User: How can a small helical protein grip a surface that mixes greasy side chains and exposed backbone with acidic and amide groups? The target is a YCII-related domain-containing protein from Mycobacteriaceae, and the binder is a 70-residue minibinder.

Target: MSRYMLSIVYAPGAVQPDEAALETIGADVQAVTRNMQEAGVWLFAAGLQPADTATMVTAGASGHTITDGPYTETKEQLGGFSIIDVPSLAEAQRWAAEVSRAVWCPIEVRGLDRGCGEID

Starting binder: SREEEILERYMEIVRKYAKGGDLPEAIREAIKLFKEAGIEVTYPDWLWFIISGTDEESAREFAEYVIRKQ

Folding the sequences together gives this model.
């Protein structure tokens, strides 16, 4: 069993869902989340606050600096993420496809190394 | 104020959903409210509501952000 982060990626200029599509997205997100929970693979999920609320903090010799904006060289933004515990990358990718279908966005799948603490 | 009225109407929708209401219906009601108020909300900002919508603190922060962004 390994942990993976599934991140919702949004590109500027992507087609905006209309009202009916947003309702469908909501229902489909609830369904895929329920399915992951029932399968025992779901650990955590959160929607992210808008990217223009993000800041970068860099330590200096005697203090730190704070700059506005997310860390990325592209204009793509993160809309949310989930953490799952699955047997393999292939299984993580199968769940990611379900999530992508639900949210109408690409999903970045990235494995987590074993940390020194618990996610709880 | 008008902003406070919009915020409270939004929070009524969120509270109804949090009590076991239907999320697609809550989305529909929120879209109608924001359209009537002239507030534009785009994807991916809607993902914040869709993923975290049952948490009242998150919902209030979302609404304050979109109302004041205008």
């Amino acid at each position: 069993m390994s942990r993976y982060m599934l991140s919702i990626v949004y590109a500027p200029g992507a087609v905006q869902p209309d009202e009916a599509a947003l309702e469908t997205i909501g229902a489909d997100v609830q369904a895929v989340t329920r399915n992951m929970q029932e399968a025992g693979v779901w650990l955590f999920a959160a929607g992210l606050q808008p990217a223009d609320t993000a800041t970068m903090v860099t330590a200096g010799a005697s203090g730190h600096t704070i700059t506005d904006g997310p860390y990325t060289e592209t204009k793509e933004q993160l809309g949310g993420f989930s953490i799952i515990d699955v047997p393999s990358l292939a299984e993580a990718q199968r769940w990611a496809a379900e999530v992508s279908r639900a949210v109408w966005c690409p999903i970045e799948v990235r494995g987590l190394d074993r940390g020194c603490g618990e996610i709880d | 104020s008008r902003e406070e009225e919009i915020l409270e109407r939004y929070m009524e929708i969120v509270r109804k959903y949090a009590k076991g209401g239907d999320l697609p219906e809550a989305i529909r009601e929120a879209i109608k409210l924001f359209k009537e108020a002239g507030i534009e909300v785009t994807y991916p900002d809607w993902l914040w509501f869709i993923i975290s919508g049952t948490d009242e603190e998150s919902a209030r922060e979302f609404a304050e952000y979109v109302i004041r962004k205008q």

Model: It has to bury the greasy patches while leaving polar groups with partners or access to water. Here the binder's second helix lies along a target helix, its third meets strands and loops, and its fourth reaches the region around target Asp52. All structures and binding changes here are computed, and none is confirmed by measurement. The best design so far serves as the reference, beginning with the starting binder.

User: The first variant carries T42L, L47T and Y65G. Binder Thr42 grazes target Gln16, Leu47 rests on target Gly79 and Val103, and Tyr65 lies against target Pro50 and Thr53 while hydrogen-bonding to Asp52. Is it a better binder?

Model: No, it is predicted to be far poorer. Leu42 meets target Gln16 and Thr47 hydrogen-bonds to target Tyr10, but Gly65 reaches nothing. Removing two large side chains probably costs more than these contacts repay.

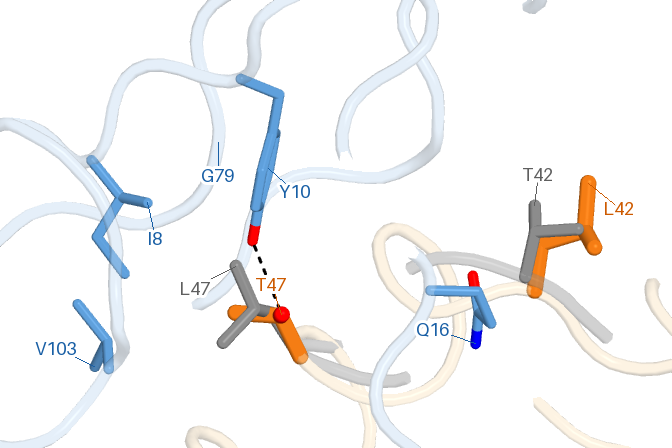
L47T and T42L near target Tyr10, Gln16 and Val103, with old side chains gray, new ones orange and target residues blue. Here and below, any dashes link polar atoms that lie close in one sampled model; the discussion ignores those that don't recur across predictions.

User: Next are L23F, R28L and P44Y. Binder Leu23 touches target Gly26 and Gln30, Arg28 pairs with target Glu23, and Pro44 sits on target Tyr10. Do they strengthen or weaken the complex?

Model: They weaken it greatly in the prediction. Tyr44 adds hydrogen bonds to the backbone of target Ala51 and Leu78, and Phe23 keeps the old contacts. However, Leu28 cannot form a salt bridge, and binder Tyr43 loses its backbone bond to target Tyr10. Those losses may outweigh the gains.

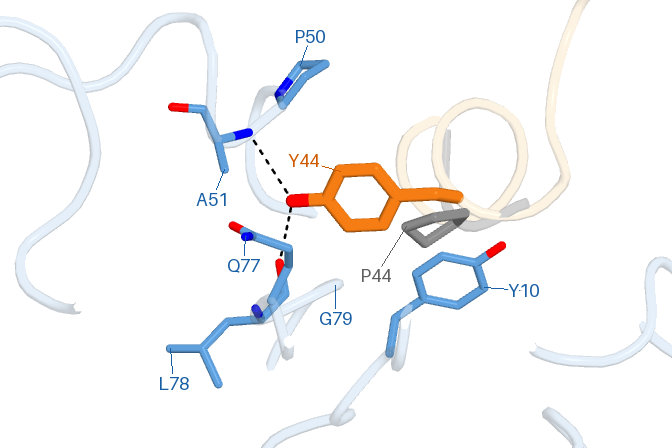
P44Y with target Tyr10, Pro50, Ala51, Gln77 and Leu78.

User: How would you classify I27V, I51L and Y65E? Binder Ile27 touches target Leu22 and Glu23, Ile51 covers target Ala46 and Gly47, and Tyr65 bonds to target Asp52.

Model: Detrimental to predicted affinity. Val27 retains only target Leu22, and Leu51 trades target Ala46 for Ile8. Glu65 puts a negative charge beside target Asp52, so repulsion is a plausible contributor.

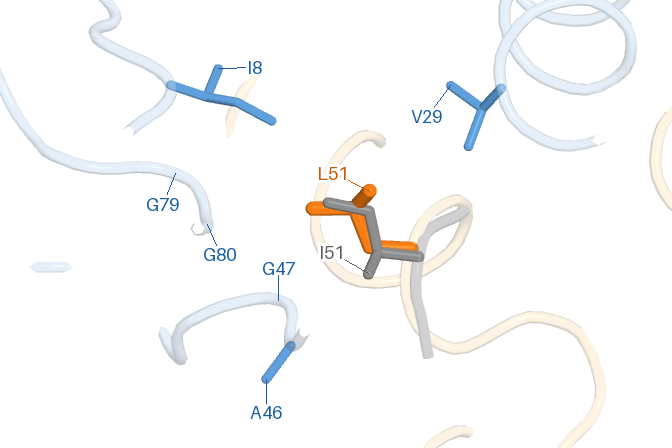
I51L with target Ile8, Ala46 and Gly47.

User: Take E25K, T42P and P44L. Binder Glu25 has no lasting contact, Thr42 brushes target Gln16, and Pro44 meets target Tyr10. Do these undermine what the reference does well?

Model: No, they are predicted to build on it, and this variant becomes the reference. Leu44 spans target Tyr10 and Gln77, while Lys25 and Pro42 add no direct contact. Leucine may fill the space better, and lysine may suit the acidic target, but the credit cannot be divided.

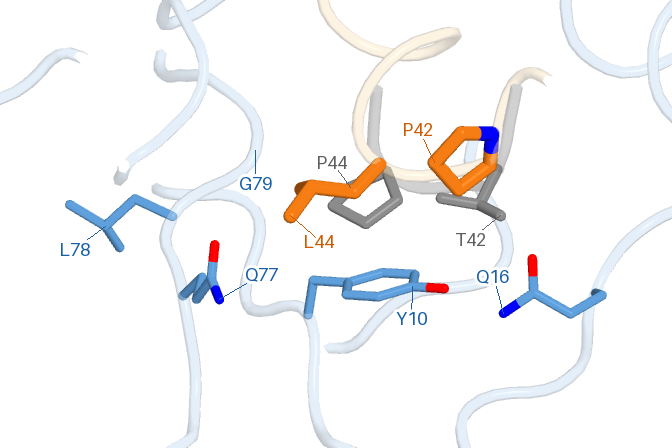
P44L and T42P with target Tyr10, Gln16 and Gln77.

User: What is the outcome of K35T, I51M and Y65I? Binder Lys35 forms a salt bridge with target Glu19, Ile51 touches target Ile8, Ala46 and Gly47, and Tyr65 bonds to target Asp52.

Model: Binding is predicted to be impaired. Thr35 loses the bridge, Met51 loses target Ala46, and Ile65 touches target Gln49 and Pro50 but offers no hydrogen bond. Two target carboxylates lose partners, which may explain the decline.

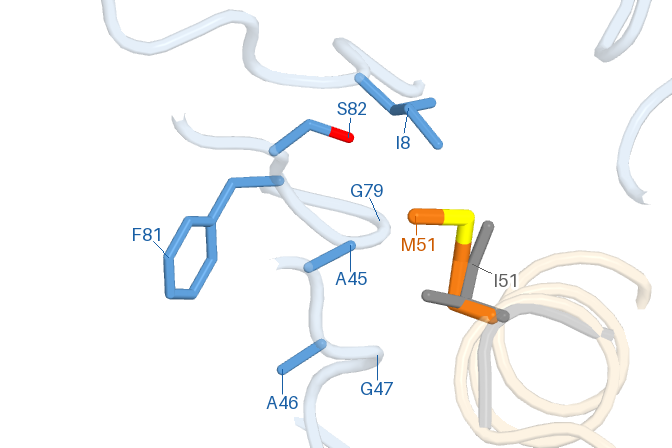
I51M with target Ile8, Ala46 and Gly47.

User: With K35Q, W48L and E61A, does the binder become less sticky? Lys35 pairs with target Glu19, Trp48 covers target Leu48, Gln49 and Pro50, and Glu61 hydrogen-bonds to target Gln49.

Model: Yes, it is expected to be much less sticky. Both polar links disappear, and the binder's new Leu48 shifts toward target Tyr10 and Gly79 while keeping Pro50. Leucine probably covers this loop less well than a broad indole ring, though any of the edits could contribute.

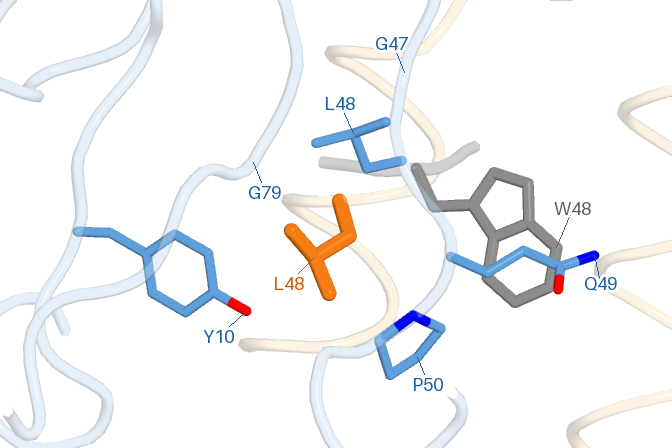
W48L with target Tyr10, Leu48, Gln49, Pro50 and Gly79.

User: Binder Ile31 touches target Glu19 and Leu22. Is the I31A variant a better binder than the reference?

Model: Yes, it is predicted to be better, and it becomes the reference. Ala31 touches only target Glu19, but binder Arg28 now reaches target Glu19 and Ala20, and binder Pro24 reaches target Gln30. Some other contacts fade. The smaller side chain probably lets the two helices settle together more favorably.

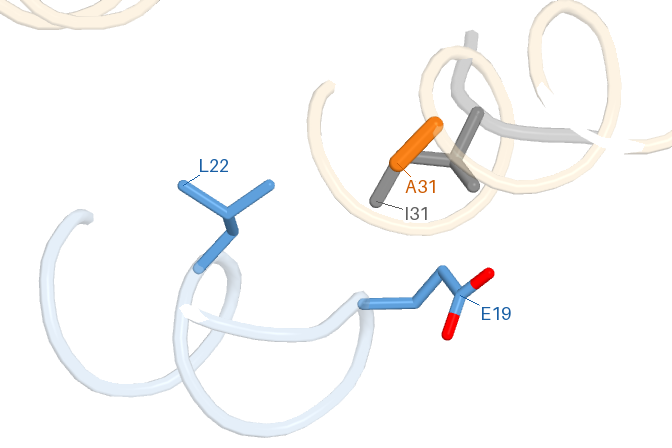
I31A with target Glu19 and Leu22.

User: Does I51M alone strengthen or weaken the complex? Binder Ile51 still lies against target Ile8, Ala46 and Gly47.

Model: It does neither in the prediction, so the reference stays. Met51 keeps target Ile8 and Gly47, apparently enough for a flexible nonpolar replacement. This points to K35T or Y65I as the trouble in the earlier combination, although the background differs.

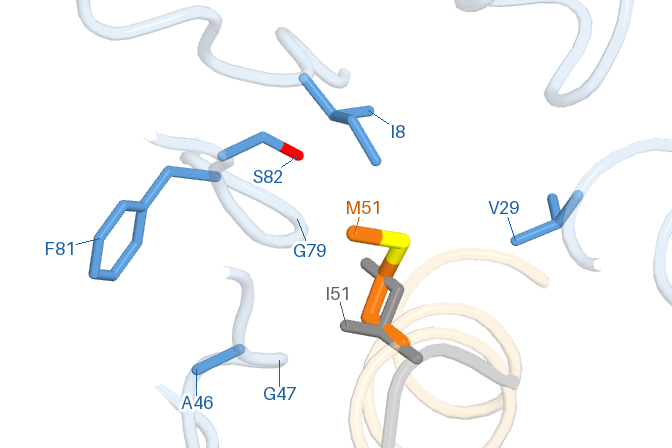
I51M with target Ile8, Val29, Ala46 and Gly47.

User: Are K25E, L44R and G53Q enhancing, neutral or detrimental? Binder Lys25 skims target Glu23, Leu44 rests on target Tyr10 and Gln77, and Gly53 has no stable contact.

Model: They are predicted to be strongly detrimental. Arg44 keeps target Tyr10 and hydrogen-bonds to Gln77, Gln53 grazes target Val29 and Gln30, and Glu25 touches nothing. Binder Pro24 and Arg28 lose their recent gains, suggesting that the second helix sits less well.

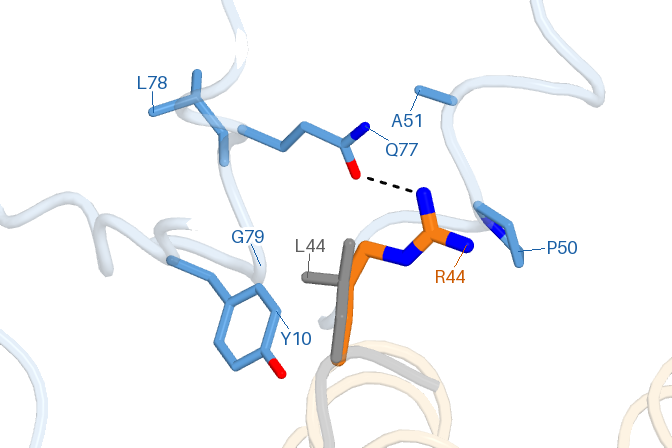
L44R with target Tyr10, Pro50 and Gln77.

User: Do L23E, A31S and D45G undermine the reference? Binder Leu23 touches target Gln30, Ala31 touches target Glu19, and Asp45 just reaches target Pro50.

Model: Yes, predicted binding falls. Glu23 hydrogen-bonds to target Gln30, Ser31 stays against target Glu19, and Gly45 loses contact. Binder Lys69 even gains a salt bridge to target Asp52, so the contacts do not explain the result. Glycine may destabilize the third helix.

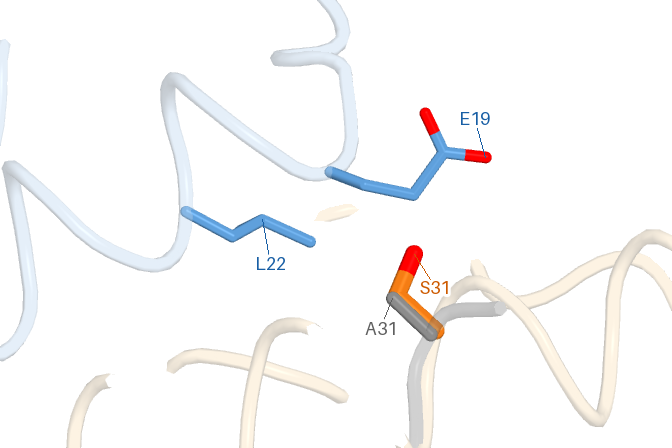
A31S with target Glu19 and Leu22.

User: Characterise I27V, R28H and Y43H. Binder Ile27 meets target Leu22, and Arg28 pairs with target Glu23. Tyr43 lies among target Tyr10, Pro17, Leu22 and Ile25, with hydrogen bonds to Gln16 and Val103.

Model: Predicted binding is severely impaired, and the variant has no reliable placement on the target, so its contacts are unknown. Histidine is shorter than arginine, mostly uncharged, and less greasy than tyrosine, so it could suit both sites poorly.

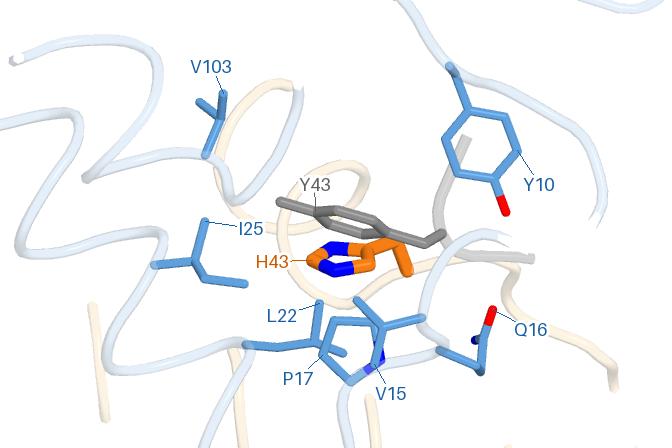
Y43H, laid onto the earlier design's pose, with target Tyr10, Pro17, Leu22 and Val103.

User: Do Y10F, E29Q and Y43L make the binder less sticky? Its Tyr10 and Glu29 have no persistent target contacts, while Tyr43 occupies that same patch and bonds to the backbone of target Val103.

Model: No, it is predicted to be stickier, and these edits carry into the new reference. Leu43 keeps target Tyr10, Pro17 and the backbone bond to Gln16, while binder Leu47 regains target Val103. The tyrosine hydroxyl seems dispensable. Phe10 and Gln29 stay off the interface but may help through folding or reduced negative charge.

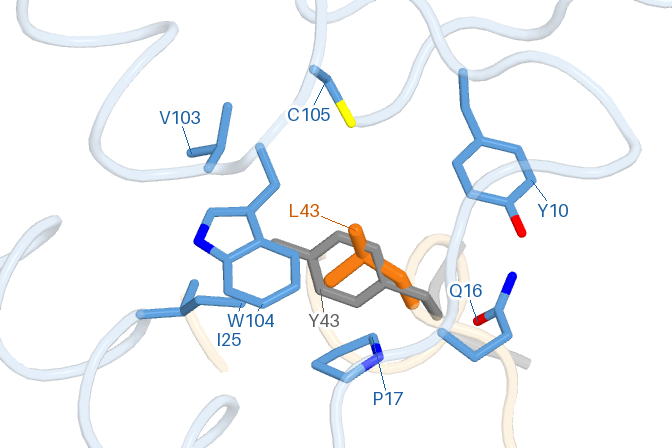
Y43L with target Tyr10, Gln16, Pro17 and Val103.

User: Is the variant with A31L, P42G and L44I a better binder? Ala31 touches target Glu19, Pro42 brushes target Tyr10 and Gln16, and Leu44 spans target Tyr10 and Gln77.

Model: No, it is modelled as poorer. Leu31 reaches target Leu22, but binder Arg28 loses target Glu19, consistent with bulk at position 31 shifting the helix. Ile44 also gives up target Gln77, and Gly42 may loosen the binder's loop.

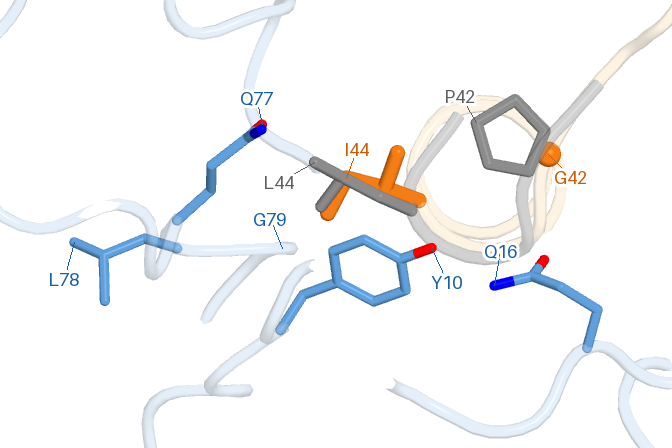
L44I and P42G with target Tyr10, Gln16 and Gln77.

User: Do K25E, P42T and L44R strengthen or weaken the complex? Binder Lys25 is near target Glu23, Pro42 skims target Tyr10 and Gln16, and Leu44 meets target Tyr10 and Gln77.

Model: The prediction is a weaker complex. Thr42 changes little locally, and Arg44 adds hydrogen bonds to the backbone of target Leu48 and Leu78. Partly burying its charge may be costly, though, and Glu25 now sits near the like charge of target Glu23.

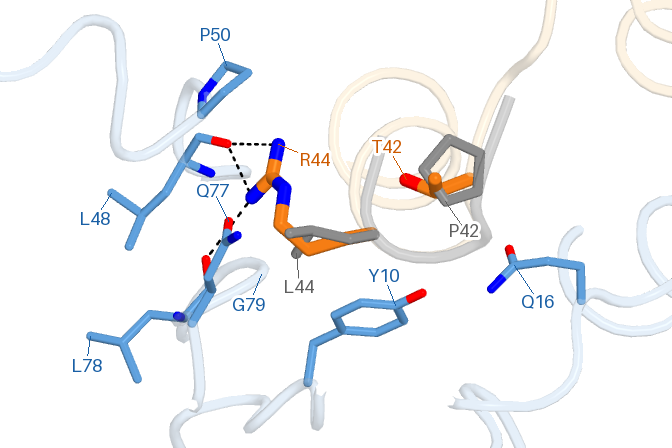
L44R and P42T with target Tyr10, Gln16, Leu48, Gln77 and Leu78.

User: Classify L23F, L47Y and I50Y. Binder Leu23 grazes target Gln30, Leu47 rests on target Val103, and Ile50 on target Val29.

Model: Their computed effect on affinity is detrimental. Phe23 settles against target Gln30, Tyr47 reaches target Ile8 and Cys105, and Tyr50 leaves target Val29 for Ile25 and Gly26. Both tyrosines also bond to target backbone. These added contacts do not account for the decline, though the rings may crowd the interface.

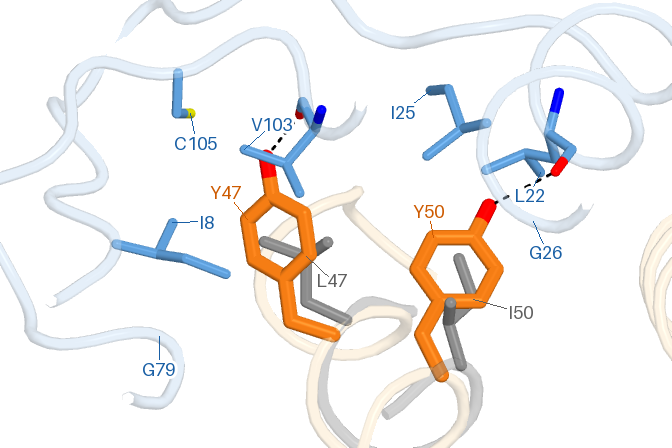
L47Y and I50Y with target Ile8, Leu22, Ile25, Val103 and Cys105.

User: Do K25D, K35G and L43M undermine the reference? Binder Lys25 skims target Glu23, Lys35 pairs with target Glu19, and Leu43 lies on target Tyr10 and Pro17.

Model: Yes, and by a wide predicted margin. Met43 keeps those contacts and adds target Ile25, but Gly35 loses the salt bridge and Asp25 stays near target Glu23. Removing two positive charges opposite an acidic helix is a likely cause, perhaps compounded by glycine's flexibility.

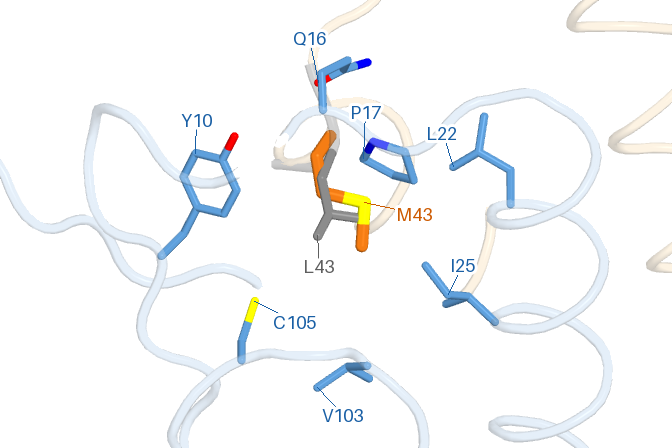
L43M with target Tyr10, Gln16, Pro17 and Ile25.

User: What is the outcome of L23Y, A31N and I50N? Binder Leu23 brushes target Gln30, Ala31 faces target Glu19, and Ile50 covers target Val29.

Model: Predicted binding is greatly impaired, and the docking arrangement is too uncertain to assign contacts. Asparagine may be too polar to cover target Val29 and too large for binder position 31.

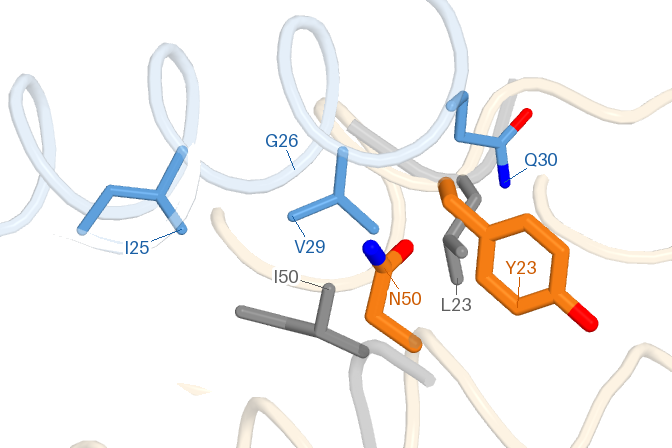
I50N and L23Y with target Ile25, Gly26, Val29 and Gln30.

User: With K32Y, L43I and E61K, is the binder less sticky? Lys32 just reaches target Glu19, Leu43 rests on target Tyr10 and Pro17, and Glu61 hydrogen-bonds to target Gln49.

Model: Yes, it is expected to be less sticky. Ile43 preserves the contacts and Tyr32 lies against target Glu19, but Lys61 only grazes target Gln49. The lost hydrogen bond, or the lost positive charge near target Glu19, may be responsible.

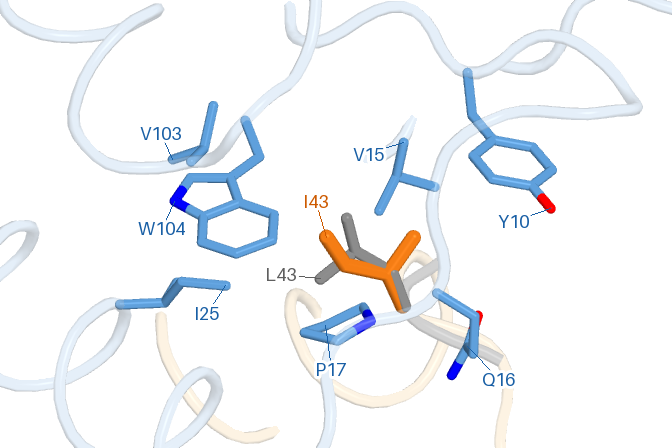
L43I with target Tyr10, Gln16 and Pro17.

User: Do L43H, W46Y and I51F give a better binder? Leu43 covers target Tyr10 and Pro17, Trp46 meets target Leu22, and Ile51 sits on target Ala46 and Gly47.

Model: No, it is predicted to be far poorer, with no dependable bound arrangement. Both variants with His43 behave this way, which suggests that a polar ring suits the patch badly, but neither isolates that edit.

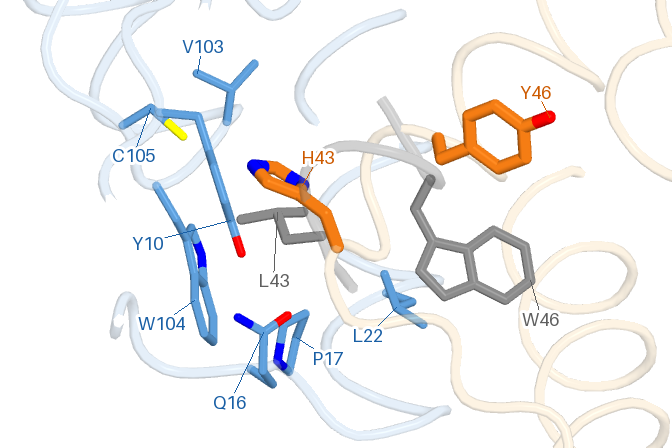
L43H and W46Y, laid onto the earlier design's pose, with target Tyr10, Pro17 and Leu22.

User: Which design is best overall?

Model: The reference carrying Y10F, E25K, E29Q, I31A, T42P, Y43L and P44L. It is predicted to bind far better than the start, with a confidently modelled interface.

Final binder: SREEEILERFMEIVRKYAKGGDLPKAIRQAAKLFKEAGIEVPLLDWLWFIISGTDEESAREFAEYVIRKQ

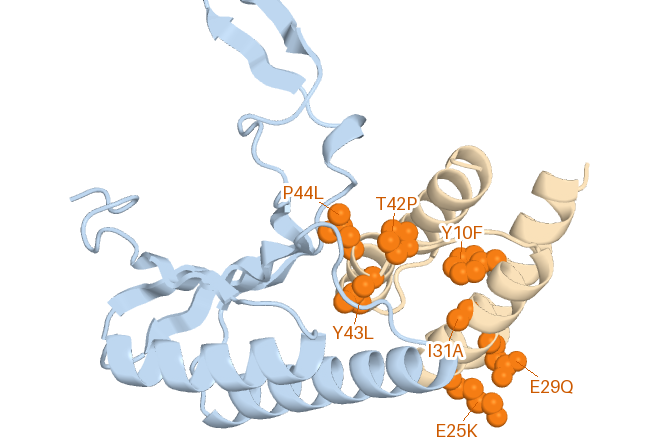
The final complex, with the target pale blue, the binder pale orange and side chains that differ from the start as orange spheres.

User: What does this target want from a binder?

Model: Along the second helix, the predictions favor positive charge facing the target's acids, with binder Arg28 paired to target Glu23 and Lys35 to target Glu19. Binder Pro24 and Ile27 supply nonpolar contact. Alanine is favored over isoleucine at position 31, the only gain traced to a single edit.

On the third helix they favor leucines at 43, 44 and 47 against target Tyr10, Pro17, Gln77 and Val103. Binder Trp46 covers target Leu22, Trp48 covers the loop around target Pro50, and Ile50 meets target Val29. Position 51 accepts isoleucine or methionine over target Gly47. On the fourth helix, the favored Glu61 and Tyr65 hydrogen-bond to target Gln49 and Asp52.

The predictions disfavor acids near target Glu23 or Asp52, losing either salt bridge, polar replacements on the greasy patches, and new large rings at binder positions 44, 47 and 50. Most of that evidence comes from combined edits, so individual blame is uncertain, but extra contacts alone repeatedly fail to improve predicted binding.